The target is the biotin carboxyl carrier protein of acetyl-CoA carboxylase from Lactobacillaceae.

Target sequence: MEIKKIESLIKLFSGSDLYRLELEEKDVKVVLERQKSTTALGIEHSARKKHVTSQEETAKKIDETKIRVTAPLVGTLYLSPEPDKPSFVKVKDRVKKGQTIAIIEAMKMMNEVKAPADGTIAAVLVENATVVEYDQVLFKIEN

Starting minibinder sequence: SYMREFEEVRREEYERIKNLPRKYRRRFRRVYRRARRMLRRAIREAPQKGLAALQKALKDAVMMLRFAAFEAMKAAAANQ

Computed backbone of the complex, before any changes:
Amino acid sequence: MEIKKIESLIKLFSGSDLYRLELEEKDVKVVLERQKSTTALGIEHSARKKHVTSQEETAKKIDETKIRVTAPLVGTLYLSPEPDKPSFVKVKDRVKKGQTIAIIEAMKMMNEVKAPADGTIAAVLVENATVVEYDQVLFKIEN
Amino acid sequence: SYMREFEEVRREEYERIKNLPRKYRRRFRRVYRRARRMLRRAIREAPQKGLAALQKALKDAVMMLRFAAFEAMKAAAANQ
């Protein structure tokens, strides 16, 4: 990867609201990440403390710790291999790591969405045949 | 036409799998026949069900072909 390209990525990242940018090429992975500001430390600390310090917030934290399965790219999401066939998965189905749970069609190419870990489908957050965005949450999995 | 567009996608997707062993291509042909039948029915029913239903049927038929080709290539690669 050329140094000029890395500089362009840094400029793009600096000019955006992104906290983290990853780019992986064949032999190189570039990760750009903003460090949390020490000036705003109290604000972020307060948010984390709220998630950790309360029994009510502990229950909410457990719900928030479900595994999120996100879209790896923009495209049209399909929950089944054919329109009149059962979905790959439904709520309460047991899934294994690597199991196909959806597909995303982009630019005439099929991209499988695979379960990132073993678990149970807790929620299906998308409709069949709808456009999804990068990092849009598609499923939640409960370990 | 909708059939012409569908058949062009079939031709394009078959090019991706034509050199695979026959067992992988056979599944694609079965899906193609199902998708074609579905689309032909949607064309026949379009006067009653409207253009949106026909457009959805084409989109679904194309998706079926693309996924079938993808599955054939995946199965062939896994069998090494």
């Amino acid at each position: 990867m050329e140094i000029k390209k890395i500089e362009s990525l840094i400029k793009l990242f600096s000019g955006s609201d992104l906290y983290r940018l990853e780019l992986e090429e064949k032999d190189v992975k570039v990760v750009l990440e903003r460090q949390k500001s020490t000036t705003a430390l109290g604000i972020e600390h307060s948010a984390r403390k709220k998630h950790v310090t309360s029994q009510e917030e502990t229950a909410k934290k457990i719900d928030e710790t479900k595994i999120r399965v996100t879209a790896p790219l923009v495209g049209t999401l399909y929950l089944s291999p054919e329109p009149d066939k059962p979905s790959f998965v439904k709520v309460k189905d047991r899934v294994k790591k690597g199991q196909t749970i959806a597909i995303i069609e982009a630019m005439k190419m099929m991209n499988e969405v695979k379960a990132p870990a073993d678990g149970t489908i807790a929620a299906v957050l998308v409709e069949n045949a709808t456009v999804v965005e990068y990092d849009q949450v598609l499923f939640k999995i409960e370990n | 036409s909708y059939m012409r567009e569908f058949e062009e996608v079939r031709r394009e997707e078959y090019e991706r799998i034509k050199n695979l062993p026959r067992k992988y291509r056979r599944r694609f042909r079965r899906v193609y026949r199902r998708a074609r039948r579905m689309l032909r029915r949607a064309i026949r029913e379009a006067p009653q069900k409207g253009l949106a239903a026909l457009q959805k049927a084409l989109k679904d038929a194309v998706m079926m072909l693309r996924f079938a080709a993808f599955e054939a290539m995946k199965a062939a690669a896994a069998n090494q």

All structures and effects on binding described here are computed predictions, untested by experiment.

## Step 1: R34H and K59S

Binder R34, on helix 2, forms a salt bridge with target E82 near the like-charged K85; binder K59, on helix 3, grazes target T76, Y78 and A129. Set against the starting design, the initial reference, the R34H/K59S variant shows far inferior predicted binding. No reliable pose emerges. Losing the salt bridge may be responsible, but neither substitution is isolated.

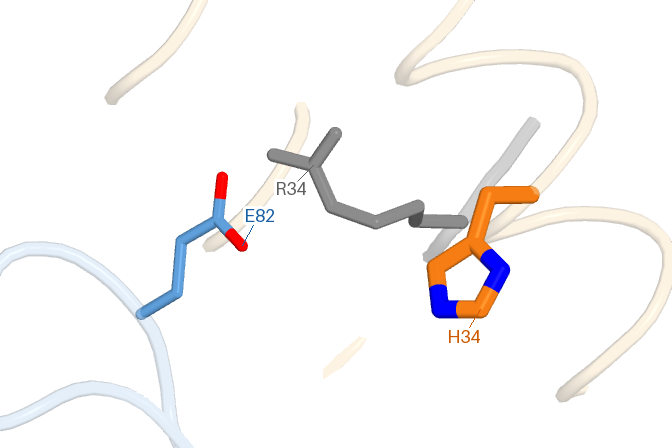
R34H near target E82, with the old side chain gray, the new one orange and target residues blue. These views use one predicted model apiece and draw its polar contacts as dashes; some don't hold up in repeat predictions, and the text doesn't count them.

## Step 2: R66L

Binder R66, on helix 3, pairs with target E105 and lies against M110 and K108, despite the latter's like charge. Predicted affinity following R66L turns out far lower, with no convincing complex. Leucine offers nonpolar surface but no charge, suggesting that the bridge to E105 matters.

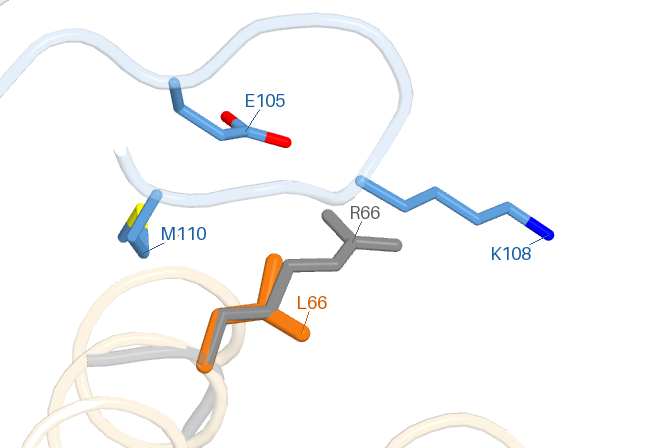
R66L overlaid on the earlier pose, with target E105, K108 and M110.

## Step 3: E12P, R34Y and R66M

Binder E12, on helix 1, bridges to target K108, as binder R34 and R66 do to target E82 and E105. According to the prediction, the E12P/R34Y/R66M variant binds far worse than the reference. Its placement is uncertain. Lost charge pairs and a helix-disrupting proline could each contribute.

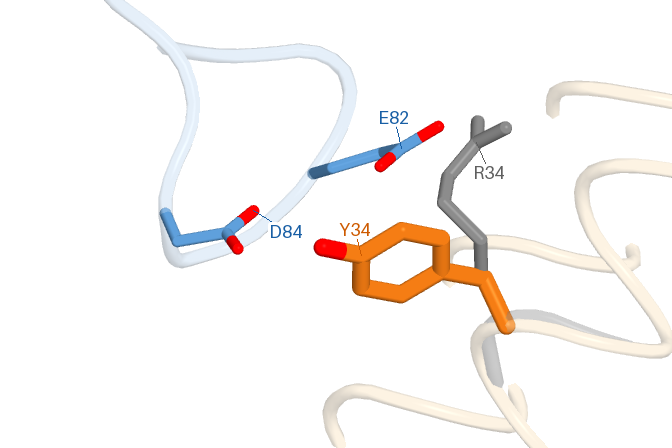
R34Y overlaid on the earlier pose, with target E82 and D84.

## Step 4: R34M, D60S and F70V

Binder R34 pairs with target E82; on helix 3, D60 rests on target P83 and F70 covers target M110 and E112. With R34M, D60S and F70V, the binder is expected to bind much less strongly. No dependable pose results, possibly because a charge pair disappears while the packing side chains shrink.

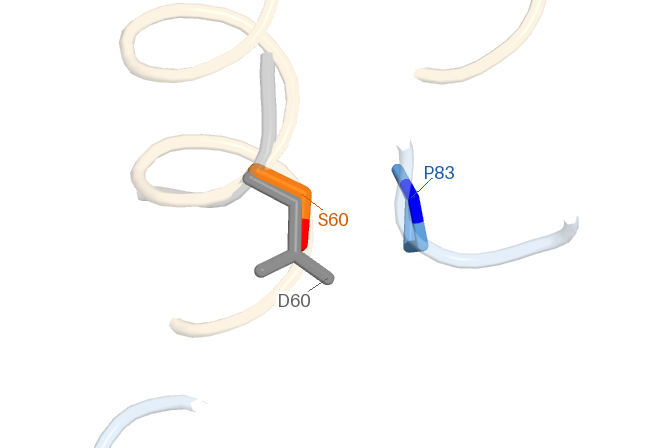
D60S overlaid on the earlier pose, with target P83.

## Step 5: M63Y

Binder M63, on helix 3, nestles against target Y78, P81 and I103. Much tighter binding is computed for M63Y, and this variant becomes the reference. Tyrosine keeps those contacts, reaches target M110 and hydrogen-bonds to the backbone of target S80. The ring probably fills this largely nonpolar patch more fully, while its hydroxyl finds a polar partner at the edge.

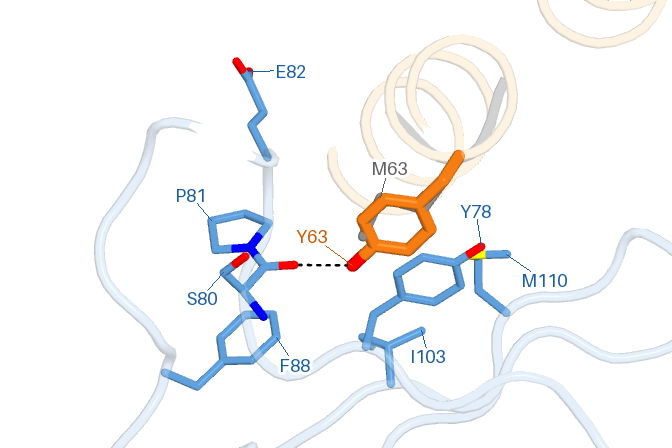
M63Y among target Y78, S80, P81, I103 and M110.

## Step 6: M64S, R66L and F67R

Along binder helix 3, M64 contacts target E82 and P83, R66 bridges to target E105, and F67 sits against target P81, F88 and I103. Compared with the reference, the M64S/R66L/F67R variant has far inferior modeled binding. It cannot be placed reliably. R66L is already unfavorable alone, and a charge facing nonpolar residues at binder position 67 may add to the cost.

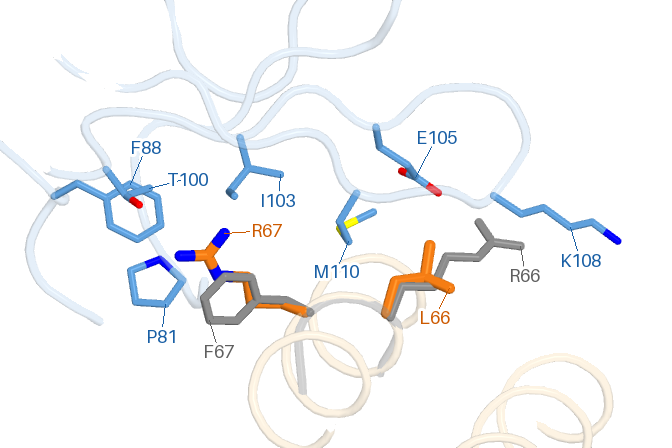
R66L and F67R overlaid on the earlier pose, with target P81, F88, I103, E105 and K108.

## Step 7: K59R

In the reference, binder K59 hydrogen-bonds to the backbone of target A129. Predicted affinity after K59R is essentially unchanged, and lysine stays. The pose shifts, and arginine only brushes target Y78 and A129, suggesting that the hydrogen bond contributes little.

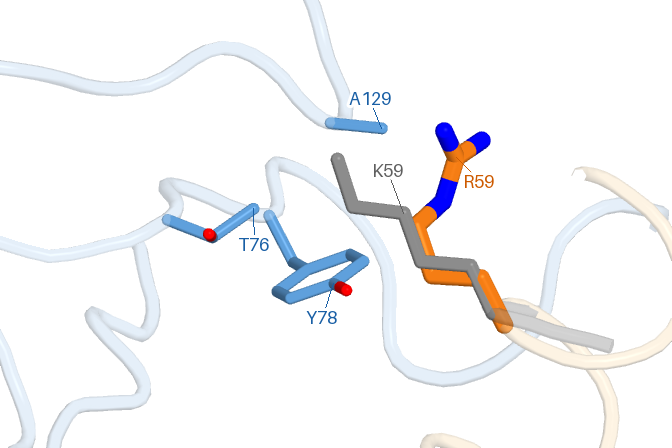
K59R beside target T76, Y78 and A129.

## Step 8: Y63Q

Binder Y63 contacts target Y78, P81, I103 and M110 and bonds to the S80 backbone. The Y63Q variant is predicted to bind far worse than the reference, and its pose is unresolved. Glutamine can also form hydrogen bonds, so that ability alone appears insufficient without the ring's size and shape.

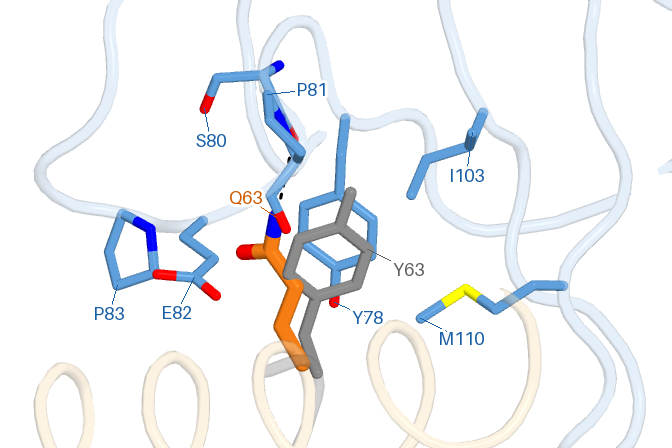
Y63Q among target Y78, S80, P81, I103 and M110.

## Step 9: K59T and F70Y

Binder K59 bonds to the target A129 backbone, and binder F70 lies over target M110 and E112. Given K59T and F70Y, the binder is expected to bind less strongly. T59 skims target Y78, while Y70 preserves the packing and adds a hydrogen bond to E112. That bond may not repay the cost of displacing water, or the shorter threonine may be at fault; the contacts do not settle it.

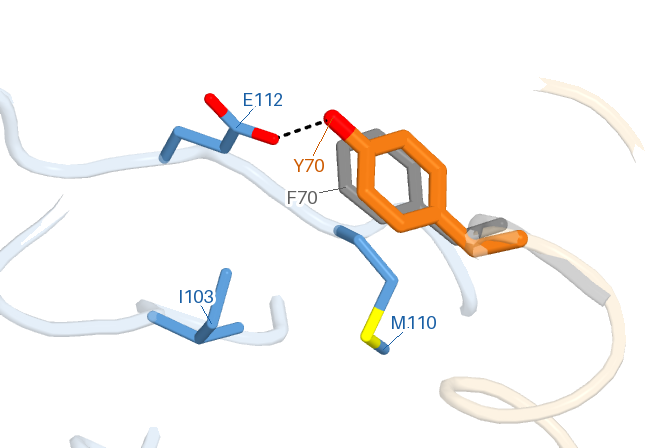
F70Y beside target I103, M110 and E112.

## Step 10: M64N, F67W and K74Y

On binder helix 3, M64 meets target E82 and P83, F67 meets target P81, F88 and I103, and K74 forms a salt bridge with target E112. Much weaker binding is computed for M64N/F67W/K74Y, with no trustworthy pose. Reduced packing by asparagine, crowding by tryptophan and loss of the lysine's charge are all plausible causes.

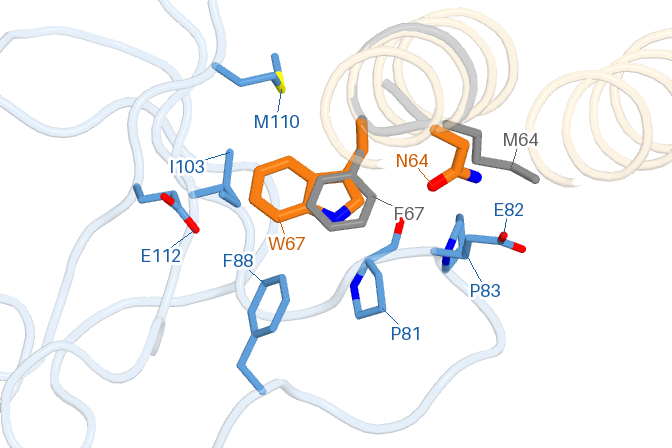
F67W and M64N overlaid on the earlier pose, with target P81, E82, P83, F88 and I103.

## Step 11: E13D, R34E and F70L

Binder E13, on helix 1, has no persistent target contact, whereas R34 pairs with target E82 and F70 covers target M110 and E112. Against the reference, predicted binding of the E13D/R34E/F70L variant is far inferior. The complex is poorly defined. Glutamate at binder position 34 would likely repel E82, although losing the aromatic ring may also matter.

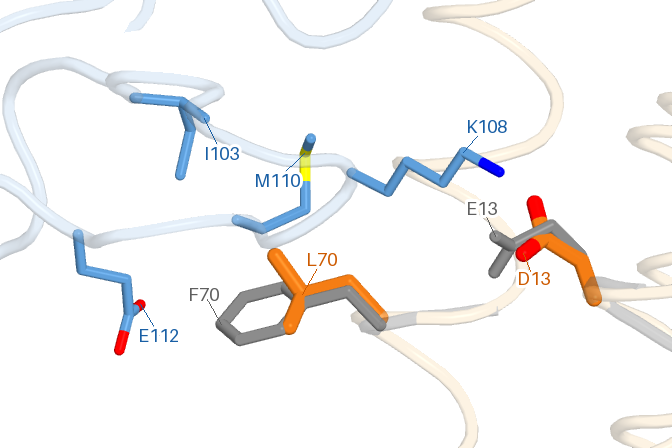
F70L and E13D overlaid on the earlier pose, with target I103, K108, M110 and E112.

## Step 12: E12D and F67E

Binder E12 bridges to target K108, and binder F67 rests against target P81, F88 and I103. Modeled affinity following E12D and F67E turns out far lower, without a credible pose. The likelier cause is a carboxylate facing a nonpolar patch, which offers little to replace its hydration.

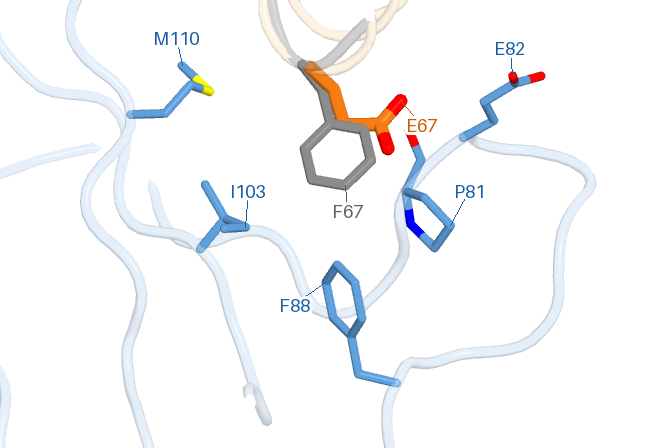
F67E overlaid on the earlier pose, with target P81, E82, F88 and I103.

## Step 13: F67Y and A68H

Binder F67 occupies the patch formed by target P81, F88 and I103, while its helix neighbor A68 makes no lasting contact. According to the prediction, the F67Y/A68H variant binds better than the reference, which it replaces. Y67 retains the packing, and H68 lies against target E82 and hydrogen-bonds to it. This new contact may explain the gain, though neither substitution is tested alone. The gain comes despite binder E71 approaching the like-charged target E112.

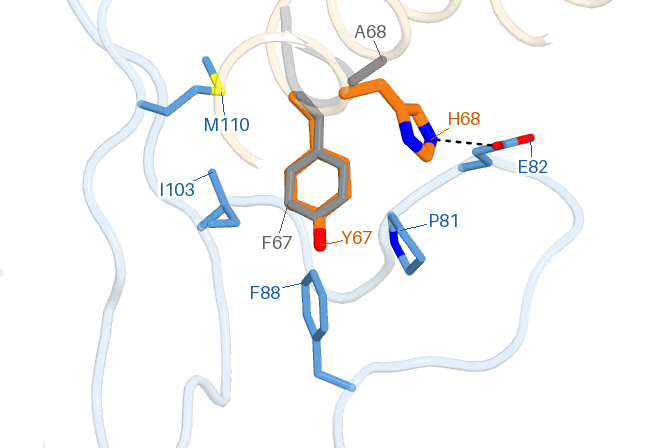
F67Y and A68H, with the old binder overlaid on the new pose, near target P81, E82, F88 and I103.

## Step 14: K59R

Binder K59 now only grazes target T76 and Y78. With K59R, the binder is expected to bind about as strongly, so the reference stands. Arginine lightly touches target Y78 and A129, consistent with a peripheral position that accepts either long, basic side chain.

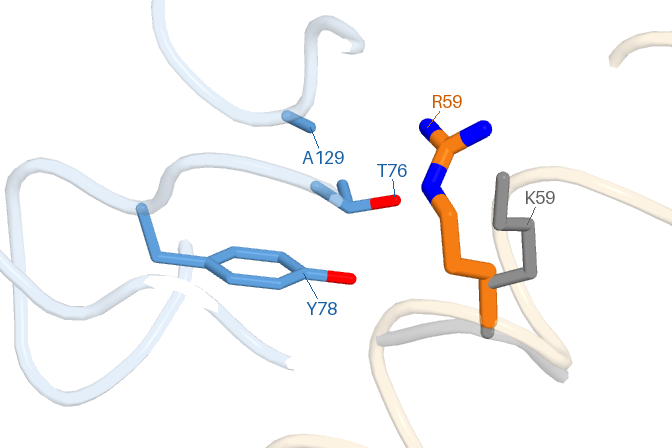
K59R near target T76, Y78 and A129.

## Step 15: E12D, R34K and K59R

Binder E12 now just brushes target K108, R34 pairs with target E82 near K85, and K59 skims target T76 and Y78. Tighter binding is computed for E12D/R34K/K59R, and all three substitutions enter the reference. K34 bridges to both target E82 and D84, without the close approach to K85, and binder M38 regains packing against target P83. D12 has no stable contact and R59 remains marginal, so better charge pairing by lysine is the likeliest explanation, although it is not isolated.

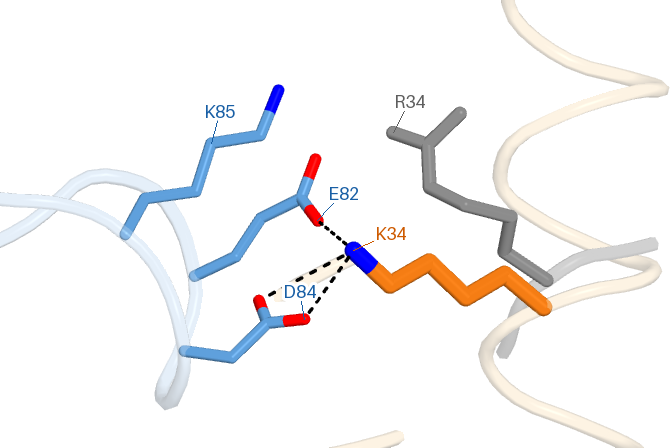
R34K beside target E82, D84 and K85.

## Step 16: Y63M

Binder Y63 still engages target Y78, P81, I103, M110 and the S80 backbone. Set against the reference, the Y63M variant shows far inferior predicted binding. Methionine touches only Y78 and P81, supporting the inference that tyrosine's broader packing and hydrogen bond remain important in this altered background.

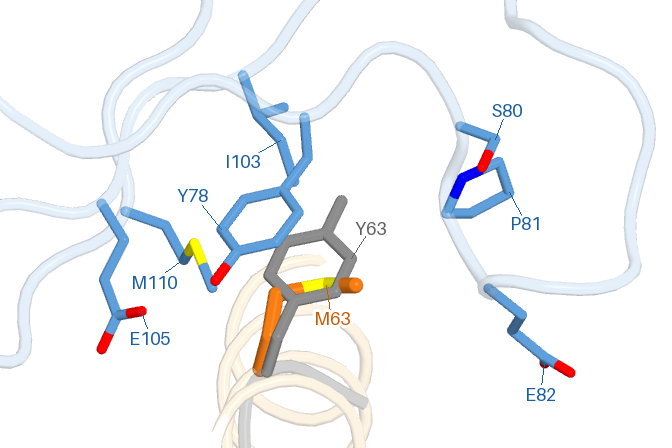
Y63M among target Y78, S80, P81, I103 and M110.

## Step 17: K34L and K74R

Binder K34 bridges to target E82 and D84, while binder K74 lies against target E112 and pairs with its charge. Predicted affinity following K34L and K74R turns out far lower. L34 scarcely reaches E82, and binder M38 loses contact with target P83. R74 keeps the salt bridge, though not the packing, so the missing charge at position 34 is probably the larger cost.

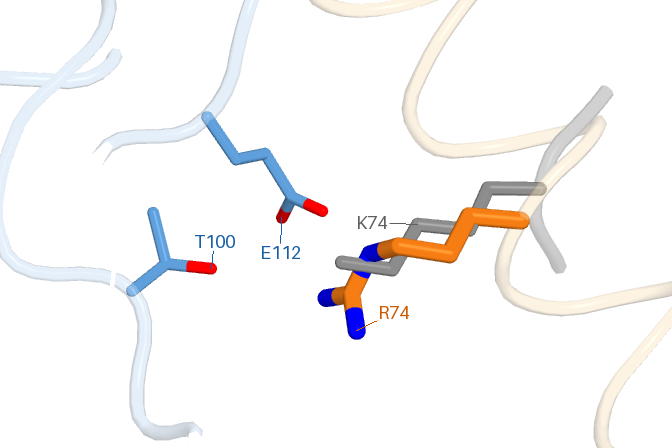
K74R beside target T100 and E112.

## The final design

The best design is the reference from step 15, carrying E12D, R34K, K59R, M63Y, F67Y and A68H. It is predicted to bind far better than the starting design, with a confidently modeled interface.

Final sequence: SYMREFEEVRRDEYERIKNLPRKYRRRFRRVYRKARRMLRRAIREAPQKGLAALQKALRDAVYMLRYHAFEAMKAAAANQ

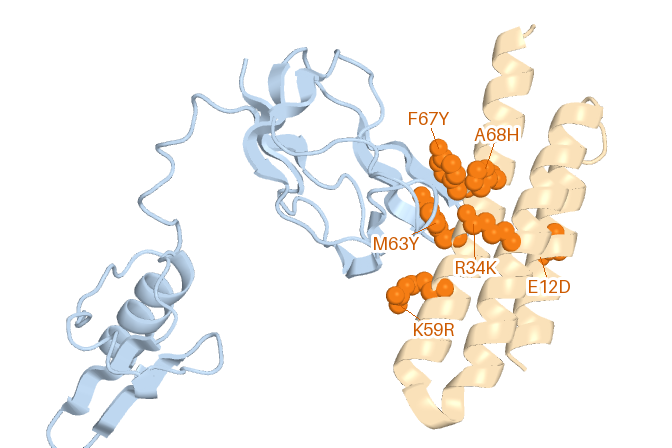
The final complex, with the target pale blue, the binder pale orange and side chains that differ from the start as orange spheres.

## What the target asks of a binder

The predictions favor aromatic side chains along binder helix 3, flanked by positive charges. The clearest preference is for Y63, which combines packing against target Y78, P81, I103 and M110 with a bond to the S80 backbone. Binder position 67 accepts phenylalanine or tyrosine against target P81, F88 and I103, and binder F70 covers target M110 and E112. Binder M38, D60, M64 and H68 meet the target loop at E82 and P83.

The favored charge pairs join binder K34 to target E82 and D84, binder R66 to target E105, and binder K74 to target E112, although only R66 is tested alone. Binder position 59 takes lysine or arginine about equally well.

The predictions disfavor methionine or glutamine at binder position 63 and leucine at 66. On the less direct evidence of combined substitutions, they also argue against removing the positive charge at 34 or 74, placing a charge at 67, or shrinking the side chains at 64 and 70.